Mutating a minibinder against a Campylobacterales nucleotidyltransferase domain

The target is a polymerase beta nucleotidyltransferase domain-containing protein from Campylobacterales.

Target sequence: MFFDFIRKNHKIFYDIIFPMKKEEILNKLKELKPIYQQEGLEIVGLFGSYAKDNETEYSDIDIAYKLNYEEFSKKYVGGFSKLLRIDSIKDELKSIFKKEIDFVPDSNKKILKDIIYV

Starting binder sequence: SREKRRTLRHLGRVFSEFLAKFLEEIAELEAQGPGAAAEIRAKIAYFEYVRDDYLARVAAVRAQ

This is the structural model for those sequences.
């Protein structure tokens, strides 16, 4: 049956369609963490479908961040300037991972329930 | 001038996304009842802080 074939070969289709797996995403986030932390943005972790191993080819990569406002404000003084930089970081992550990024502050406890910290 | 319009559209998109999230969060807090009044006031103050910076940046771009 076609659906049984898809289920039995899910890993193979996943590897072909989604070249980055959860472990690869986590390792890349760990590499990026000190780079953004220099300007005051901490990558906190991975949550959502990738963290729960139930992602599809259409799933966003869900990443949580936290701001050190004192450090971030050294370059991005105004409130909107901060939003502009956060948006550009999201675009950098999108370029790195070749996937849509859901980039949210860690203040929302509901979305961090299953977070894997980096 | 064309670059200026592209810049203004980008600024507007980022602010519009922030506005949408702000309105959703205010609605959720209002649904919690009067116990959320202090948090609502803080979010409005933060919104105004962001809005003022946005408007100043738009004005600076238009003056170029």
């Amino acid at each position: 049956m076609f659906f049984d074939f898809i289920r039995k070969n899910h890993k193979i289709f996943y590897d072909i369609i989604f070249p980055m797996k959860k472990e690869e995403i986590l390792n890349k986030l760990k590499e990026l963490k000190p780079i953004y932390q220099q300007e005051g943005l901490e990558i906190v972790g991975l949550f959502g479908s990738y963290a729960k191993d139930n992602e599809t080819e259409y799933s966003d990569i869900d990443i949580a961040y936290k701001l050190n406002y004192e450090e971030f404000s050294k370059k991005y003084v105004g409130g909107f300037s901060k939003l502009l930089r956060i948006d550009s970081i999201k675009d950098e992550l999108k370029s790195i991972f070749k996937k849509e990024i859901d980039f949210v502050p860690d203040s929302n406890k509901k979305i961090l329930k299953d977070i894997i910290y980096v | 001038s064309r670059e200026k319009r592209r810049t203004l559209r980008h600024l507007g998109r980022v602010f519009s996304e922030f506005l949408a999230k702000f309105l959703e969060e205010i609605a959720e807090l209002e649904a919690q009842g009067p116990g959320a009044a202090a948090e609502i006031r803080a979010k409005i103050a933060y919104f105004e802080y962001v809005r003022d910076d946005y408007l100043a940046r738009v004005a600076a771009v238009r003056a170029q």

All structures and outcomes here come from computation, and none has been measured in the laboratory.

1. Y54, on the binder's second helix, rests against the target's F80. What happens when Y54F removes its hydroxyl? Prediction: The modelled interaction gets weaker, and the binder has no reliable placement. Phenylalanine keeps the aromatic ring, so the original contact does not explain the loss.

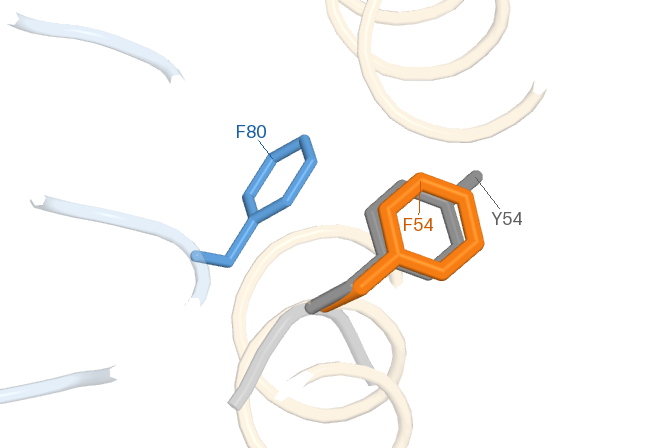
Y54F beside F80, with the old side chain in gray, the new one in orange and target residues in blue. Here and below, any dashes link polar atoms that lie close in one sampled model; some don't hold up in repeat predictions, and the text doesn't count them.

2. The binder's V50, also on the second helix, lies against the target's G79 and F80. How does V50N fare? Prediction: The modelled interaction becomes much weaker, with no dependable pose. A polar amide probably suits this close, largely nonpolar contact poorly.

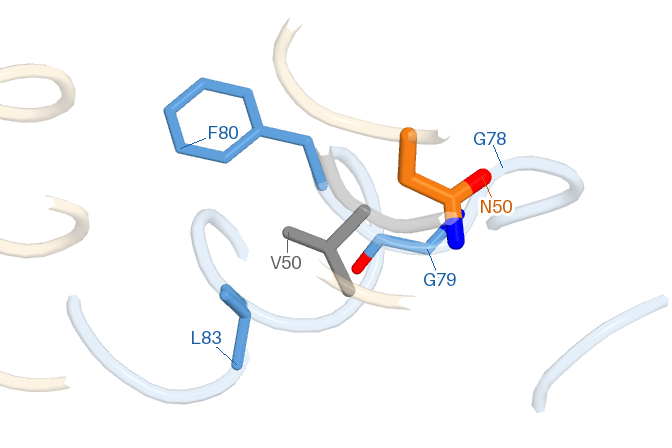
V50N overlaid on the parent's pose, with target G78, G79, F80 and L83.

3. The binder's F15 and Y54 both touch target F80, while D53 sits against G78 and F80 and hydrogen-bonds to the target backbone at G79, F80 and S81. What does F15M+D53N+Y54T do? Prediction: It weakens the modelled interaction and leaves the pose uncertain. Losing two aromatic rings could matter, as could losing a carboxylate suited to backbone NH groups, but these effects cannot be separated.

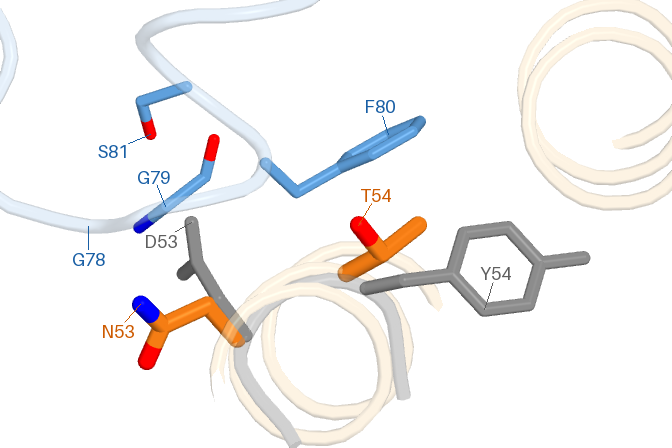
D53N and Y54T overlaid on the parent's pose, with target G78, G79, F80 and S81.

4. Y54W puts a larger ring where the binder's tyrosine meets target F80. What follows? Prediction: The modelled interaction is weaker, and no trustworthy pose emerges. The indole may fit badly, though bulk cannot explain why the smaller phenylalanine also lost ground.

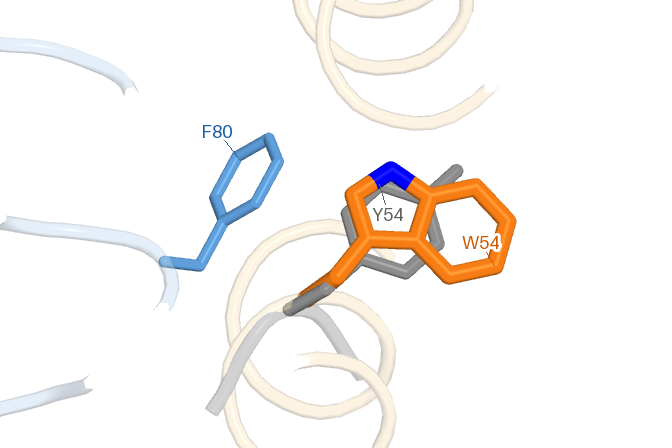
Y54W beside target F80.

5. The binder's L11, on the first helix, and R57, on the second, both contact target F80 and L84. R57 also hydrogen-bonds to S81, and Y54 touches F80. How does L11F+Y54F+R57Q compare? Prediction: The modelled interaction gets much stronger, and this becomes the parent sequence. F11 covers F80 and L84, F54 meets F80, and Q57 keeps only the S81 hydrogen bond. Binder Y49 loses its contact with target G78. Since Y54F alone was unfavorable, the gain probably needs one or both of its companions, perhaps through F11 covering the hydrophobic surface more fully.

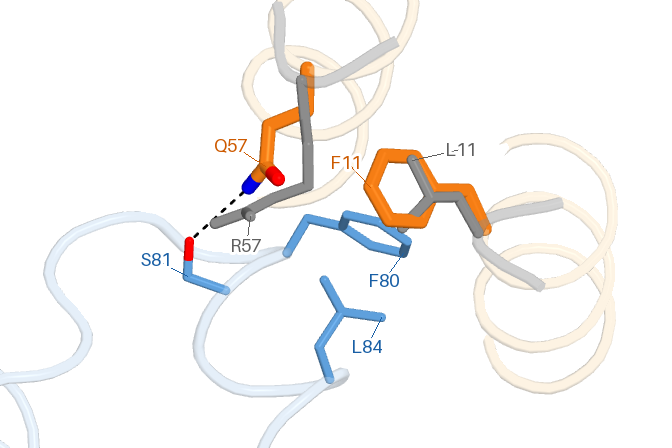
R57Q and L11F with target F80, S81 and L84.

6. The binder's Q57 hydrogen-bonds to target S81. What is the effect of shortening it by one methylene with Q57N? Prediction: The modelled interaction weakens. N57 touches F80 instead of bonding to S81, whose side chain gains a hydrogen bond from binder D53. The shorter amide probably cannot reach the serine.

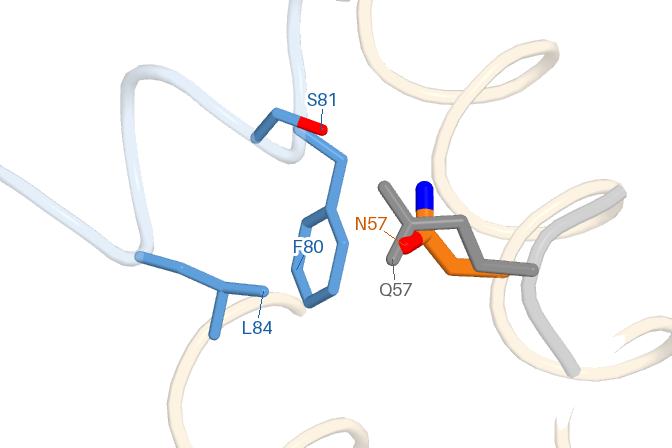
Q57N with target F80, S81 and L84.

7. R5, G12 and A20, on the binder's first helix, make no lasting contact with the target. What comes of R5E+G12I+A20K? Prediction: The modelled interaction is far weaker, and the binder's position becomes uncertain. No direct contact accounts for this. A branched side chain replacing glycine might crowd the helix packing or the nearby target F80, but no mutation is isolated here.

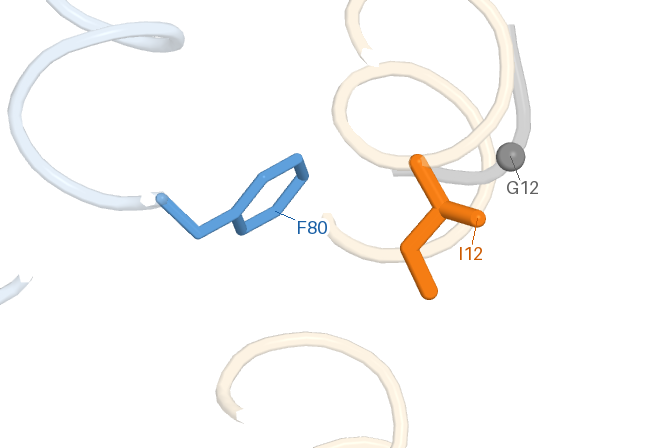
G12I overlaid on the parent's pose, with target F80.

8. The binder's F18 leans on target L83, F54 leans on F80, and Q57 bonds to S81. How does F18Y+F54M+Q57S perform? Prediction: A much weaker modelled interaction results, without a reliable pose. A hydroxyl beside leucine, a missing ring beside F80 and a shorter reach toward S81 could each contribute.

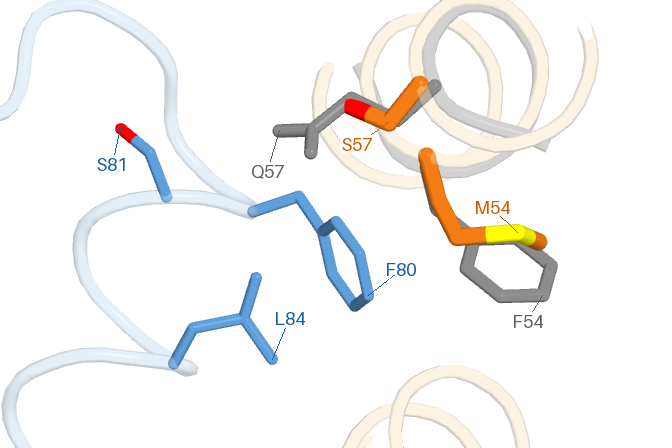
F54M and Q57S with target F80, S81 and L84.

9. Q57K exchanges the binder's amide partner for target S81 for a long, positively charged side chain. What happens? Prediction: The modelled interaction gets much weaker, and the pose is unresolved. Lysine may fail to reproduce the amide's hydrogen-bond geometry. Charge alone is a doubtful explanation, because arginine bonded to S81 in the starting binder.

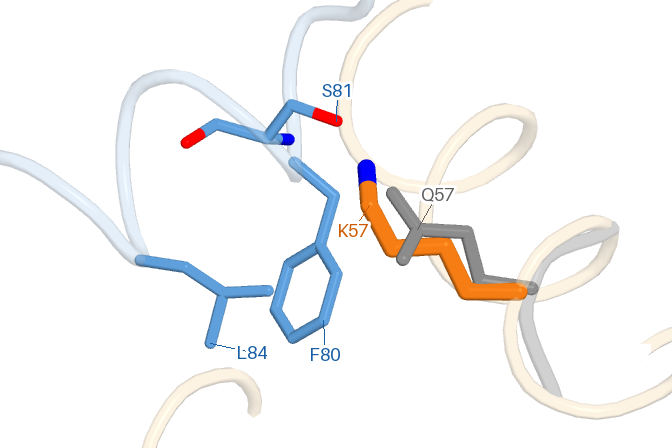
Q57K overlaid on the parent's pose, with target F80, S81 and L84.

10. Y46, on the binder's second helix, only grazes target Y69. What does Y46F do? Prediction: The modelled interaction is essentially unchanged, and the parent sequence stays. F46 brushes Y69 just as lightly, suggesting that the hydroxyl contributes little at this edge.

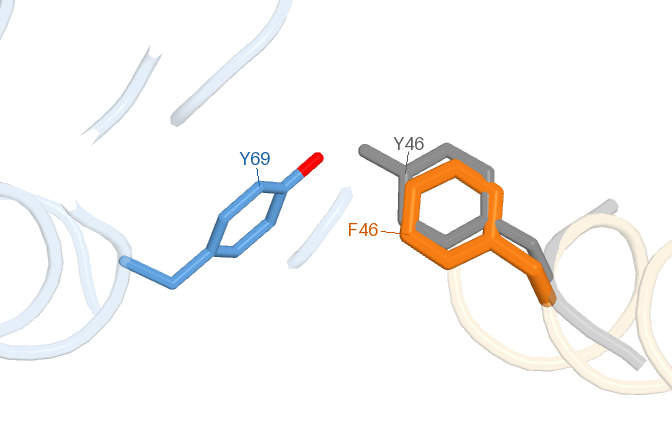
Y46F beside target Y69.

11. The binder's F18 rests on target L83. What is the result of trimming it to a methyl group with F18A? Prediction: The modelled interaction gets weaker. A18 hardly reaches L83, and binder V50 loses its own contact with that leucine, although Y49 regains target G78. The ring probably completes a hydrophobic cluster around L83.

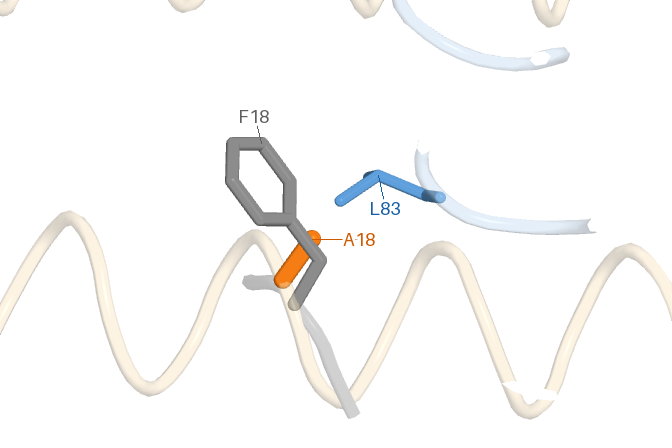
F18A beside target L83.

12. The binder's Y49 lies against target G79 and hydrogen-bonds to K82 and the backbone of V77 and G79. F18 contacts L83, and Q57 bonds to S81. How does F18W+Y49H+Q57I fare? Prediction: The combination weakens the modelled interaction. W18 still meets L83, but binder V50 no longer does. H49 retains only the G79 backbone bond, and I57 touches F80 with no bond to S81. The thinner hydrogen-bond network is a plausible cause, though no single mutation can be blamed.

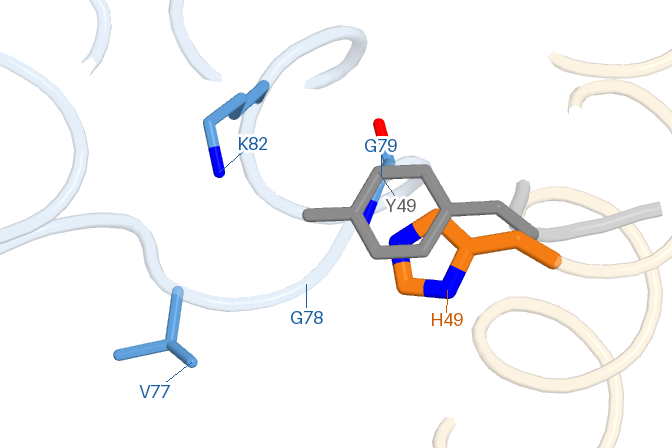
Y49H with target V77, G78, G79 and K82.

13. R13, on the binder's first helix, forms a salt bridge with target D87. What does R13Y bring? Prediction: A weaker modelled interaction. Y13 makes no persistent target contact, and a new hydrogen bond from binder Y46 to target Y69 does not compensate. The charge pair is probably useful, especially as the binder's acidic E17 also sits near D87.

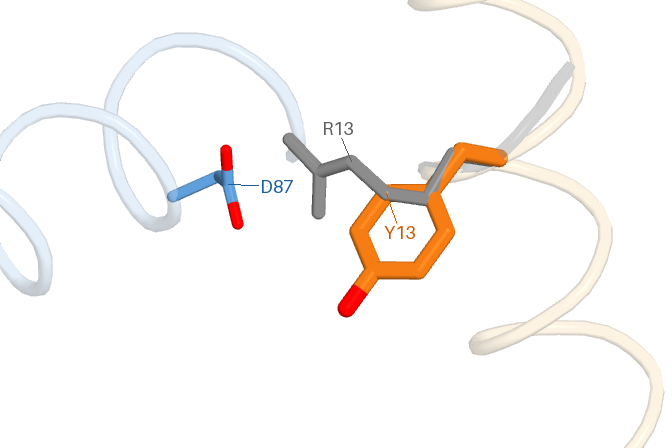
R13Y beside target D87.

14. E30, on the binder's first helix, has no regular contact with the target. What follows from E30L? Prediction: The modelled interaction gets stronger, and the mutation joins the parent sequence. L30 also stays clear of the target, so contacts do not explain the gain. Leucine might stabilize the binder's own helices.

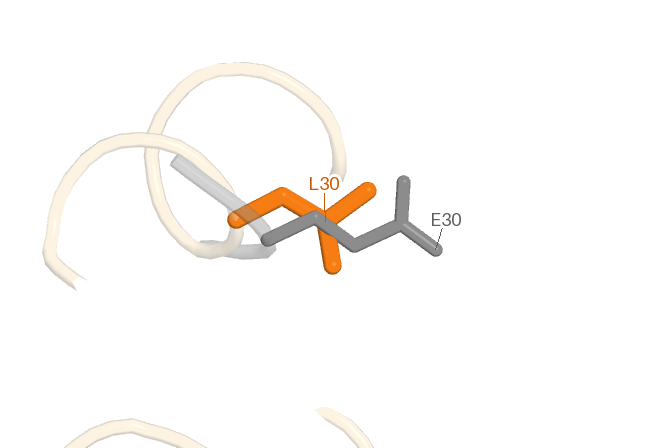
E30L, with no target residue close enough to draw.

15. A45, on the binder's second helix, likewise has no consistent target contact. What is the effect of A45P? Prediction: The modelled interaction strengthens, and A45P is carried into the parent sequence. P45 does not engage the target, but binder Y49 regains its contact with target G78, and D53 adds a hydrogen bond to S81. Proline usually disrupts helices; here it may bend this one enough to reposition the following turns.

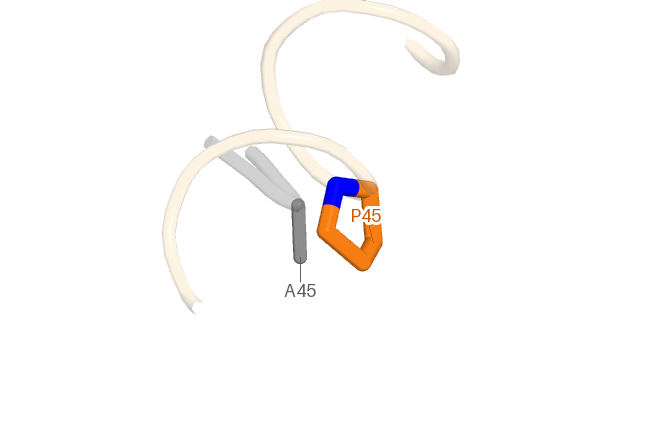
A45P, with no target residue close enough to draw.

16. The binder's A20, on the first helix, makes no sustained contact with the target. What does A20K do alone? Prediction: The modelled interaction stays about the same, and the parent sequence is kept. K20 does not engage the target either. This points toward R5E or G12I as the source of the loss in round 7, although the parent sequence has changed since then.

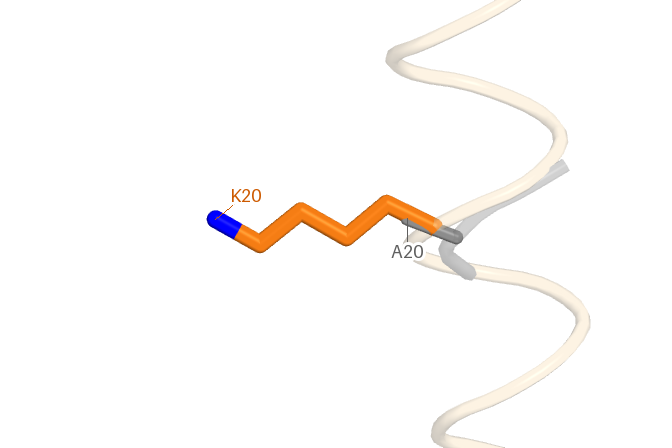
A20K, with no target residue close enough to draw.

The best design carries L11F+E30L+A45P+Y54F+R57Q. Its modelled interaction is much stronger than the starting binder's, and its interface is predicted with confidence.

Final binder sequence: SREKRRTLRHFGRVFSEFLAKFLEEIAELLAQGPGAAAEIRAKIPYFEYVRDDFLAQVAAVRAQ

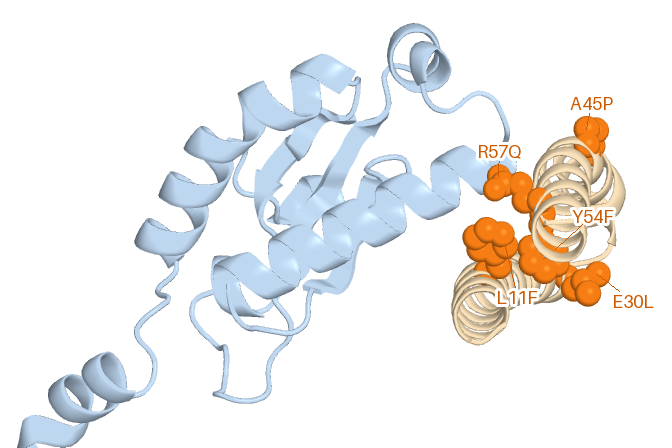
The final complex, with the target in pale blue, the binder in pale orange and side chains that differ from the start as orange spheres.

Against this target, the predictions favor nonpolar coverage of the helical patch formed by F80, L83 and L84. The binder's F11, V14, F15 and F54 surround F80, with F11 and V14 also reaching L84, while V14, F18 and V50 cover L83. Position 18 appears to need a large hydrophobic side chain and position 50 a nonpolar one. F54 is favored only as part of L11F+Y54F+R57Q.

Around that patch, the predictions favor well-placed polar groups. The binder's Y49 and D53 hydrogen-bond to the target backbone between V77 and S81, and Y49 also bonds to K82. Glutamine at 57 reaches target S81, and arginine at 13 pairs with D87. Away from direct contact, L30 and P45 improve the modelled interaction, probably indirectly.

The predictions argue against asparagine at binder position 50, tryptophan at 54, asparagine or lysine at 57, alanine at 18 and tyrosine at 13. Changes at 5, 12, 15, 49 and 53 lost ground only in combinations, so their individual costs remain uncertain.